The binder covers a largely helical surface of an HPt domain-containing protein from Shimia. Nonpolar side chains from several helices lie there among charged and polar ones, and the surface continues onto the loop at the target's C-terminus.

The target sequence is: MTHVTRLHFNEAVHVNEDELTRLYIKMDFRQAERLIIEAIDTLSQGLADAETAYGNDEERHLMAACRKIAKSAQRLGLDTLATVARDVRIAMHQQDRHASHATLARLMRLGEPSLRELWHIKAIQV

The starting design, a minibinder of 63 residues, is: MPPSKYEQALAAAREYYDIMGPIAVRAAKIKKEKVSKEEVEAENKLVEKLKKEAMKKHDEIFA

The two are predicted to dock like this:
């Protein structure tokens, strides 16, 4: 059952569970729920936009998508994904084509695993 | 145009977090109030079941 090996080896994707725990404990819970759902909406939209813009080589749309990814991932505690999304934007702003391609490839590899980690969140323990 | 895998994952995530919202409210209330051991155990079982169901749906989307 655990024989599955992933050859396009992912980087470690760590969730900062403290961020999510703080939202549920310190805030009005309906407000915290809305913020989390909004962040998931924005993240999923940003990842889909980035995939499309990358396939179509649309630089301006890619920058906008990475901004959405960085902001929403940070709110969800997906620190690695947020960092890589910011790195894409920095590399593109600097017109560094090599860094832009490298960071973007990394971003695309991290999308699905990062979303999968949201299901492992155990912030709500009794 | 068919929804992207990320859009499908969003739909699953919305369903999961709609269910988890009331659970989060209960968890915060439990920290402020005494609750029976049986109630805590039942809550933890529900959360684990929901996590497993969500992970299965995620894996099916990205299969």
């Amino acid at each position: 059952m655990t024989h599955v090996t992933r050859l396009h080896f992912n980087e470690a994707v760590h969730v900062n569970e403290d961020e999510l725990t703080r939202l549920y404990i310190k805030m009005d819970f309906r407000q915290a729920e809305r913020l989390i759902i909004e962040a998931i909406d924005t993240l999923s939209q940003g990842l889909a936009d980035a995939e499309t813009a990358y396939g179509n080589d649309e630089e301006r749309h890619l920058m906008a998508a990475c901004r959405k990814i960085a902001k929403s991932a940070q709110r969800l505690g997906l620190d690695t994904l947020a960092t890589v999304a910011r790195d894409v934007r920095i590399a593109m702003h600097q017109q560094d084509r090599h860094a832009s391609h490298a960071t973007l490839a990394r971003l695309m590899r991290l999308g699905e695993p990062s979303l999968r980690e949201l299901w492992h969140i155990k912030a709500i323990q009794v | 145009m068919p929804p992207s895998k990320y859009e499908q994952a969003l739909a699953a995530a919305r369903e999961y977090y709609d269910i988890m919202g009331p659970i989060a409210v209960r968890a915060a209330k439990i920290k402020k109030e005494k609750v029976s051991k049986e109630e805590v155990e039942a809550e933890n079982k529900l959360v684990e079941k929901l996590k497993k169901e969500a992970m299965k749906k995620h894996d099916e989307i990205f299969a």

All structures and binding effects described here are computed, and none has been measured. Each design is made from, and compared with, the best variant so far, called the parent sequence. Substitutions always refer to the binder.

## Design 1: S4L and K51E

What happens when S4L puts leucine in a loop and K51E reverses a charge on helix 3? The result is a predicted loss. Neither this design nor the starting one can be placed reliably on the target, so there are no contacts to explain the difference.

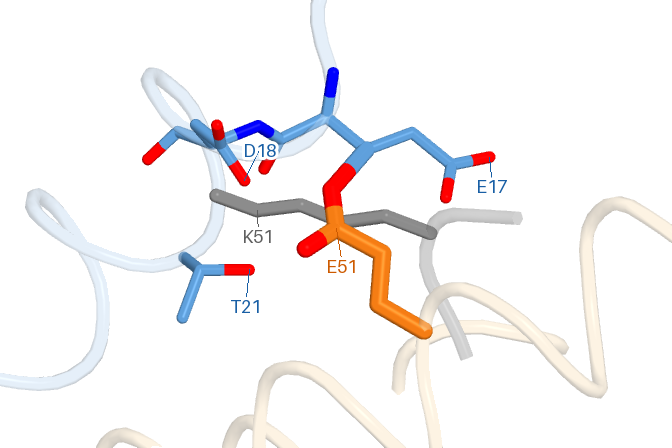
K51E near target E17, D18 and T21, with the old binder laid onto the new pose, the old side chain gray, the new one orange and target residues blue. Only one of the repeated predictions is pictured each time, with dashes for its possible hydrogen bonds; a bond that most other predictions lack is treated as absent in the text.

## Design 2: R14Q

Does it matter if R14Q removes a positive charge from helix 1? Predicted binding is about the same. Glutamine keeps the position polar, the binder's placement remains uncertain, and the starting design stays as the parent sequence.

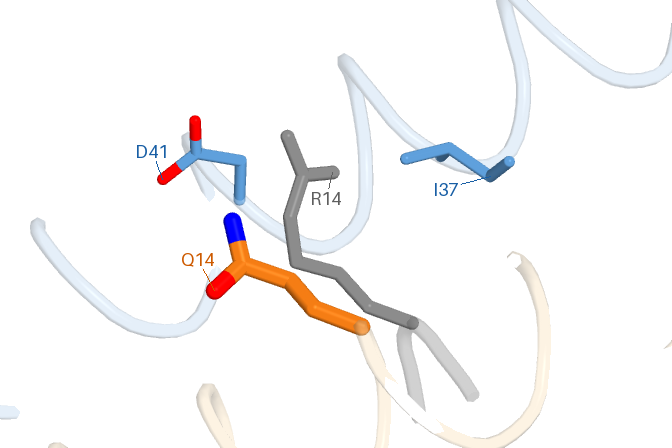
R14Q beside target I37 and D41.

## Design 3: A24M and F62H

How does the binder fare with A24M, a longer side chain on helix 2, and F62H, a more polar ring on helix 3? Together they bring a predicted loss and are dropped. No dependable binding mode emerges, and their effects cannot be separated.

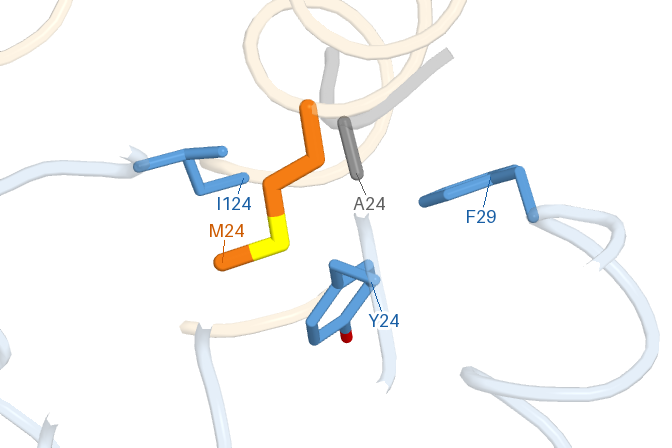
A24M with target Y24, F29 and I124.

## Design 4: A13F

What follows when A13F replaces a methyl group on helix 1 with an aromatic side chain? This is a predicted gain. The binder, previously without a clear placement, now adopts one in which its F13 lies against target I40, L115, L118 and W119.

These residues form a hydrophobic patch spanning two target helices. Phenylalanine probably covers it in a way that alanine cannot, giving the binder an anchor. A13F joins the parent sequence.

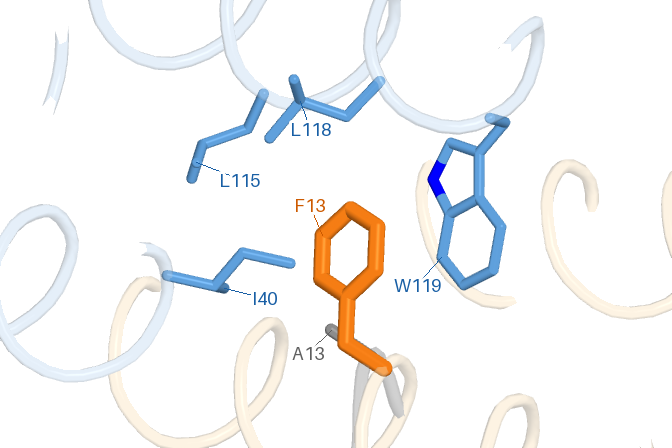
A13F with target I40, L115, L118 and W119.

## Design 5: F13L and H58F

What if F13L takes the ring off helix 1 while H58F puts phenylalanine on helix 3? A predicted loss follows, and neither is kept. In the parent sequence, F13 covers the hydrophobic patch, while H58 hydrogen-bonds to target E112 and rests against target L115, R116 and W119.

After the substitutions, the placement is uncertain again. Leucine offers less surface than phenylalanine, and phenylalanine cannot make histidine's side-chain hydrogen bond, so either could contribute.

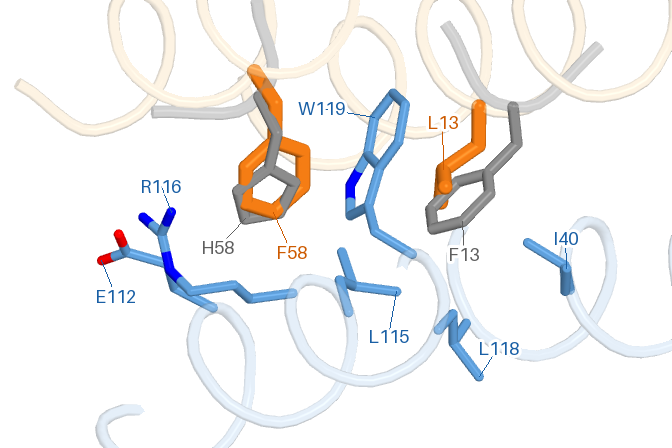
H58F and F13L among target I40, E112, L115, R116, L118 and W119.

## Design 6: Y17S

How does Y17S, which puts a small polar residue on helix 2, affect the design? It produces a predicted loss. Binder Y17 lies against target E33, I36, I37 and I124, whereas serine hydrogen-bonds to E33 and keeps only I37 of the three isoleucines. A hydrogen bond from binder E48 to target Q125 also disappears. The new polar contact apparently fails to repay the lost nonpolar coverage, and tyrosine stays.

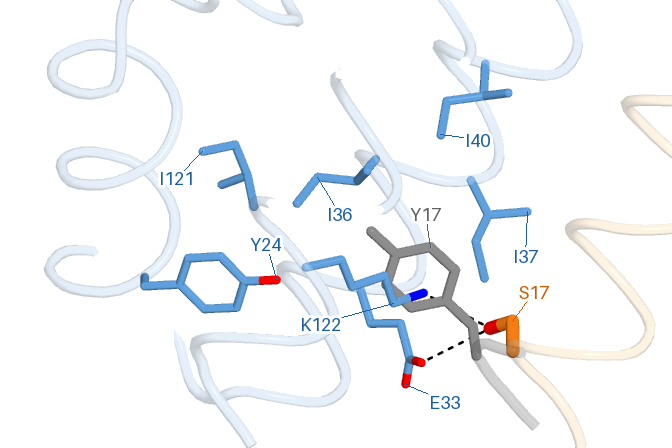
Y17S with nearby target residues, including E33, I36 and I37.

## Design 7: Y6S and N44I

What comes of combining Y6S on helix 1 with N44I on helix 3? The predicted loss is large, and the parent sequence stands. Binder Y6 normally spreads across target S44, L47, A48 and L115, and binder N44 hydrogen-bonds to the backbone of target V126.

The variant has no reliable placement. Serine lacks the ring's breadth and isoleucine lacks the amide, so two separate attachments may be weakened, in unknown proportions.

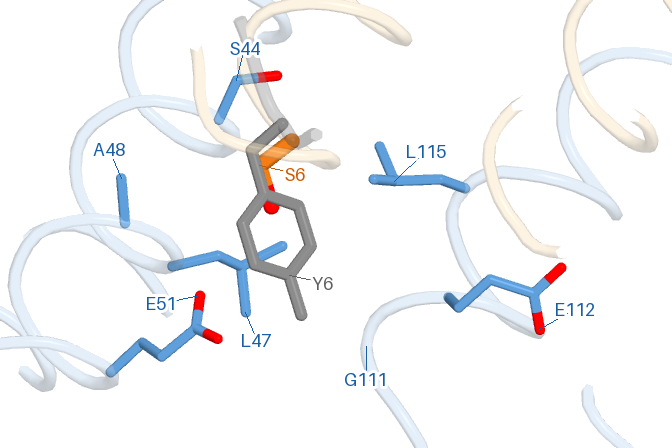
Y6S facing target residues that include S44, L47, A48 and L115.

## Design 8: A12L

What does lengthening a nonpolar side chain on helix 1 with A12L do? It gives a predicted gain and is carried forward. Both alanine and leucine touch target W119, but leucine plausibly covers more of the broad indole ring. Binder K51 also acquires a hydrogen bond to the backbone of target I121, so some of the benefit may be indirect.

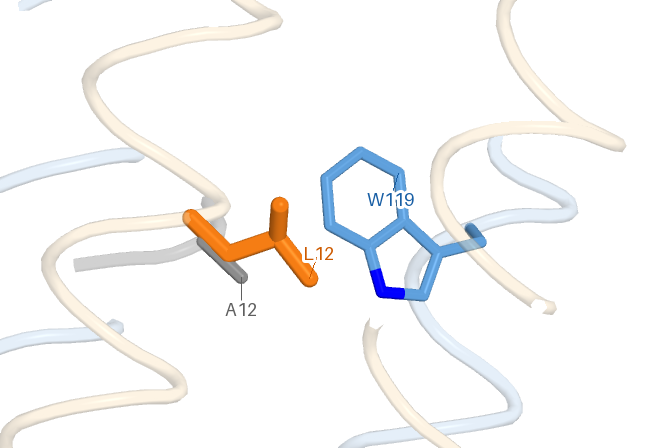
A12L next to target W119.

## Design 9: I23Y and E43V

Where do I23Y on helix 2 and E43V on helix 3 leave the design? They yield a predicted gain, and both enter the parent sequence. Neither isoleucine nor tyrosine at position 23 touches the target consistently here, and valine gives up the glancing contact of binder E43 with target V126.

Elsewhere, binder K51 gains a hydrogen bond to the backbone of target W119. The substituted residues' own contacts do not explain the result, and neither can be credited alone.

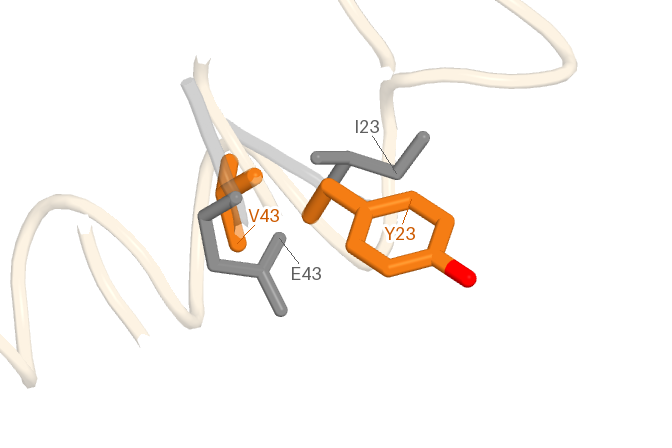
E43V and I23Y, with the old binder laid onto the new pose and no target residue near enough to draw.

## Design 10: V47E

What is the effect of adding a carboxylate to helix 3 through V47E? The prediction is essentially unchanged, so valine stays. Binder V47 touches target Q125, and glutamate keeps that contact while adding a hydrogen bond to it. The bond may do little more than replace those both groups would otherwise make with water.

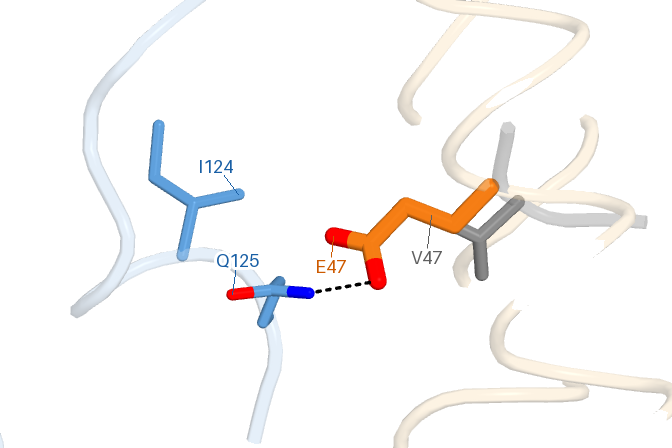
V47E alongside target I124 and Q125.

## Design 11: L10T and M55W

How do L10T on helix 1 and M55W on helix 3 act together? They cause a large predicted loss and are set aside. Binder L10 contacts target I40 and D41; threonine keeps D41 and hydrogen-bonds to target S44, but loses I40. Tryptophan retains methionine's contacts with target W119 and H120, while binder K51 loses both its packing and its hydrogen bond with W119.

Reduced cover of the hydrophobic patch could be responsible, as could extra bulk beside target W119.

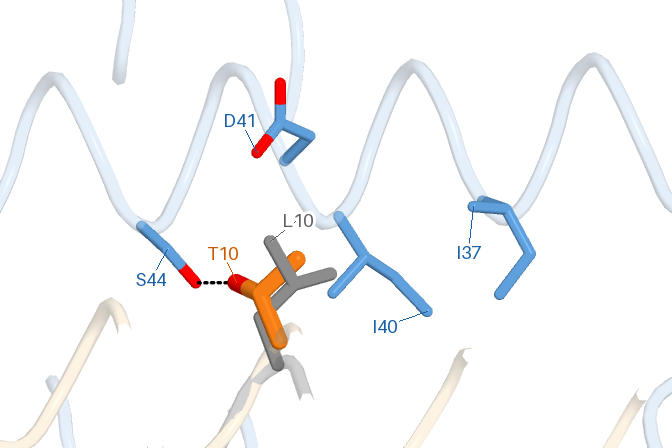
L10T with target I37, I40, D41 and S44.

## Design 12: K5N

Does K5N, which swaps a positive charge for a short amide on helix 1, make a difference? There is no clear predicted gain or loss. Neither residue holds a steady contact with the target here, which fits the outcome, although binder Y6 picks up target G111. The parent sequence keeps lysine.

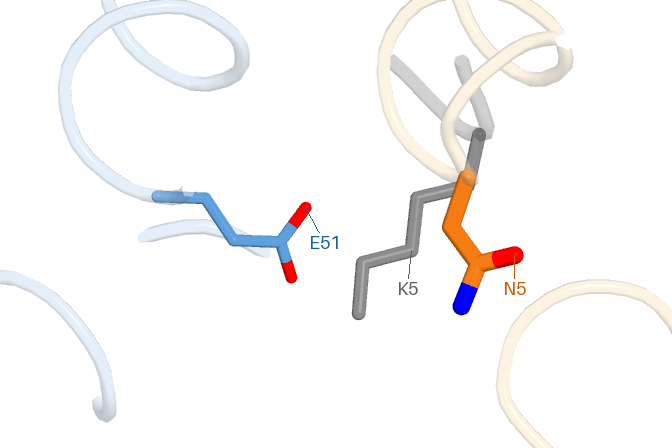
K5N and target E51.

## Design 13: M55A

What happens when M55A alone shortens this helix 3 side chain? A large predicted loss results. Methionine lies against target W119 and H120, while alanine only grazes target R116 and W119. Binder K51 again loses its contacts with W119.

New contacts elsewhere, including binder D59 with target R116, do not compensate. In this setting, methionine's length and flexibility seem to support the packing around target W119, and it is retained.

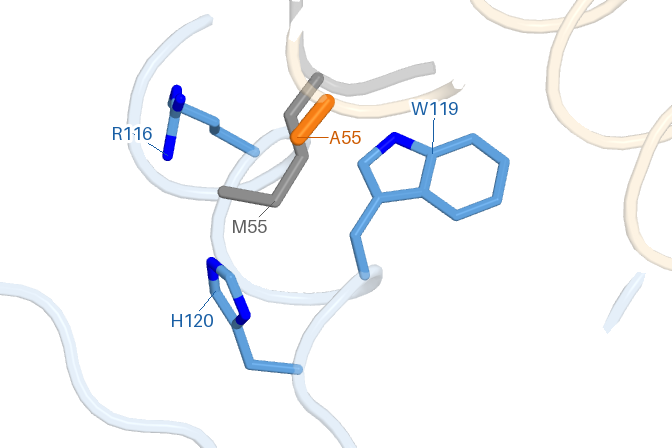
M55A opposite target R116, W119 and H120.

## Design 14: F13L

How does F13L on helix 1 fare by itself? It brings a large predicted loss and is not kept. Phenylalanine contacts target I40, L118, W119 and I124; leucine keeps the first three and exchanges I124 for L115. Binder Y17 also trades target E33 for I40.

Such similar contacts do not readily explain so large an effect. With the binder in this orientation, a flat ring may fit the patch more closely than a branched chain.

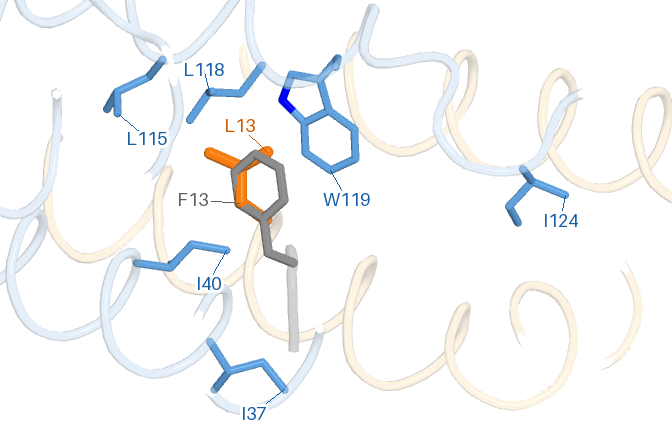
F13L among target I37, I40, L115, L118, W119 and I124.

## Design 15: F13A and Y17P

What if F13A on helix 1 and Y17P on helix 2 remove two rings at once? Predicted binding stays about level, so the parent sequence is unchanged. Alanine keeps target I40 and W119 but loses L118 and I124. Proline only brushes target E33, where tyrosine reaches E33, I37 and I124.

The binder also shifts, bringing its I19 onto target W119 and its P22 onto target I121 and I124, while its K51 loses the hydrogen bond to W119. The new packing may offset the missing rings. Proline restricts the backbone and could encourage the shift, though it is not tested alone.

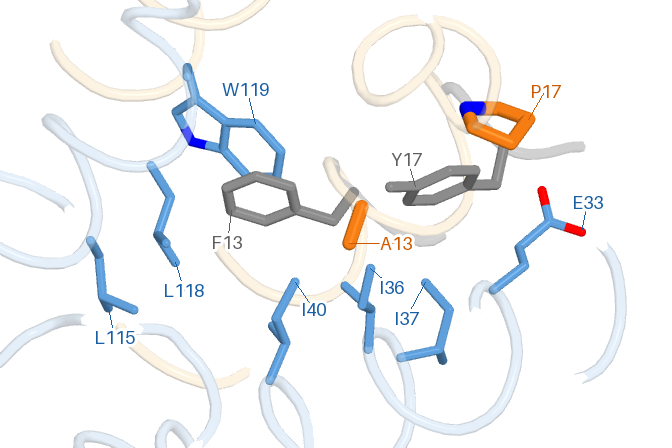
F13A and Y17P with target residues including E33, I37, I40, L118 and W119.

## Design 16: F62I

What does F62I, an exchange of a ring for a branched chain at the end of helix 3, do? The outcome is a large predicted loss, and phenylalanine stays. Both residues touch target E112, but after the substitution binder H58 no longer packs against E112, binder D59 moves away from it, and binder Y6 meets it. The ring may help organize this region, although the contacts leave the size of the loss unexplained.

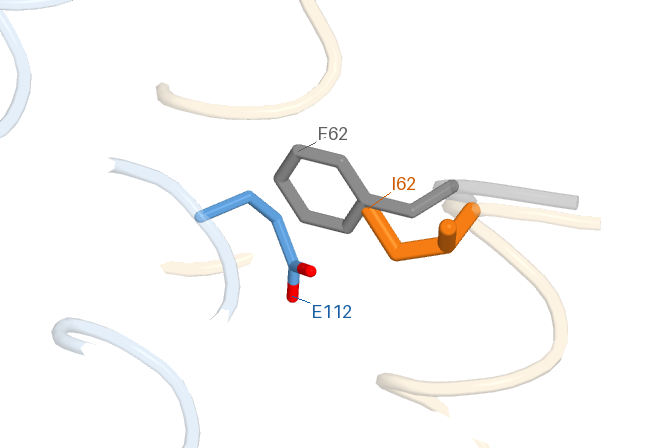
F62I beside target E112.

## Design 17: Y17P and M20F

What results from pairing Y17P with M20F, both on helix 2? The pair gives a predicted gain and is carried forward. Proline keeps only target E33 of tyrosine's partners. Binder M20 has no lasting target contact, but F20 reaches target I36, I40 and I121.

The binder shifts, setting its I19 against target W119 and I121 and bringing its D18 near the like charge of target E33. The new ring plausibly supplies hydrophobic coverage in place of tyrosine's, outweighing any repulsion. Since M20F is never tried alone, the credit belongs to the pair.

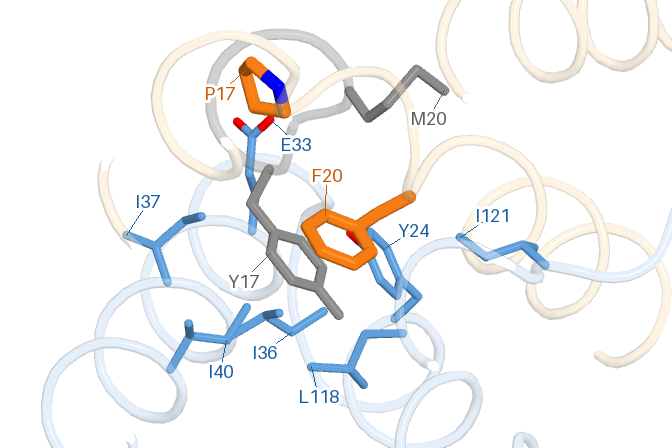
M20F and Y17P near target residues including E33, I36, I40 and I121, with the old binder laid onto the new pose.

## Design 18: M55K and H58F

How does helix 3 take M55K together with H58F? The prediction hardly moves, and neither is adopted. Methionine contacts target R116, W119 and H120, whereas lysine just skims R116. Phenylalanine loses histidine's hydrogen bond to target E112 but keeps L115 and R116, adding W119 and a backbone hydrogen bond to R116.

Binder F58 may thus replace some of methionine's cover of target W119. Contacts also rearrange at target I121, which loses binder I19 and F20 and gains binder K51.

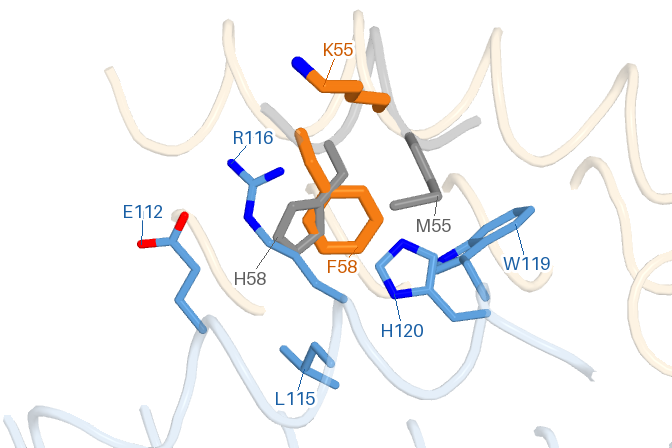
H58F and M55K with target E112, L115, R116, W119 and H120.

## Design 19: F13I

What happens when F13I puts isoleucine on helix 1 in the shifted binder? The predicted loss is large. Isoleucine keeps target I40 and W119 but no longer reaches L118. Binder P17 also loses target E33, and binder M55 loses target R116. The shorter side chain, branched close to the backbone, probably fills the patch less well and is also less favorable in a helix.

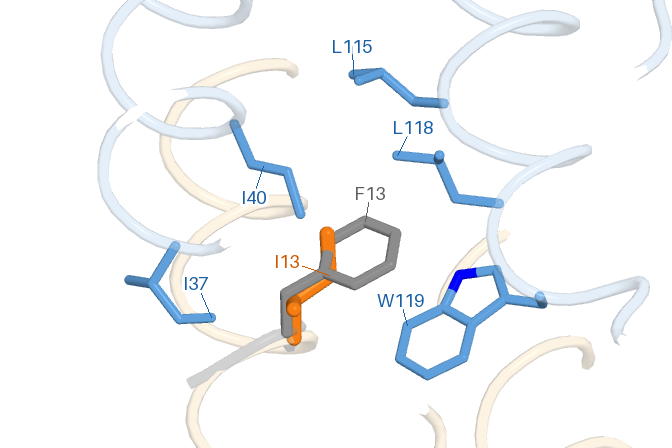
F13I among target I37, I40, L115, L118 and W119.

## The highest-ranked sequence

Design 17 ranks best overall, with a large predicted gain over the start and a confidently modelled interface. It carries A12L, A13F, Y17P, M20F, I23Y and E43V.

Its sequence is: MPPSKYEQALALFREYPDIFGPYAVRAAKIKKEKVSKEEVEAVNKLVEKLKKEAMKKHDEIFA

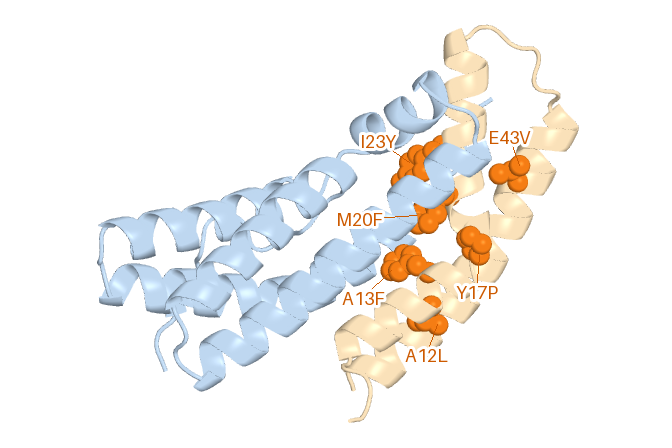
The whole final complex, with the target pale blue, the binder pale orange and side chains that differ from the start as orange spheres.

## What this target wants from a binder

The predictions favor broad nonpolar coverage of target I40, L118 and W119. Phenylalanine at binder position 13 has the clearest support, followed by leucine at 12 against target W119. Proline at 17 paired with phenylalanine at 20 extends the coverage to target I36 and I121. On helix 3, the predictions favor a long, flexible methionine at 55 and an aromatic ring at 62.

Binder Y6, L10, N44 and H58 add packing and hydrogen bonds, though they are tested only in paired substitutions. The same caution applies to binder Y23 and V43. In the final model, Y23 hydrogen-bonds to target E17 and lies against target L20, Y24 and I121, while V43 touches target I124. Modelled salt bridges join binder K5, R14, R26 and D59 to target E51, D41, E17 and R116, respectively, but removing the charge at 5 or 14 changes little in earlier parent sequences.

The predictions argue against leucine or isoleucine at 13, serine at 17, alanine at 55 and isoleucine at 62. An extra hydrogen bond does not by itself ensure a predicted gain. What they favor most is close hydrophobic packing, judged afresh whenever the binder shifts on the target.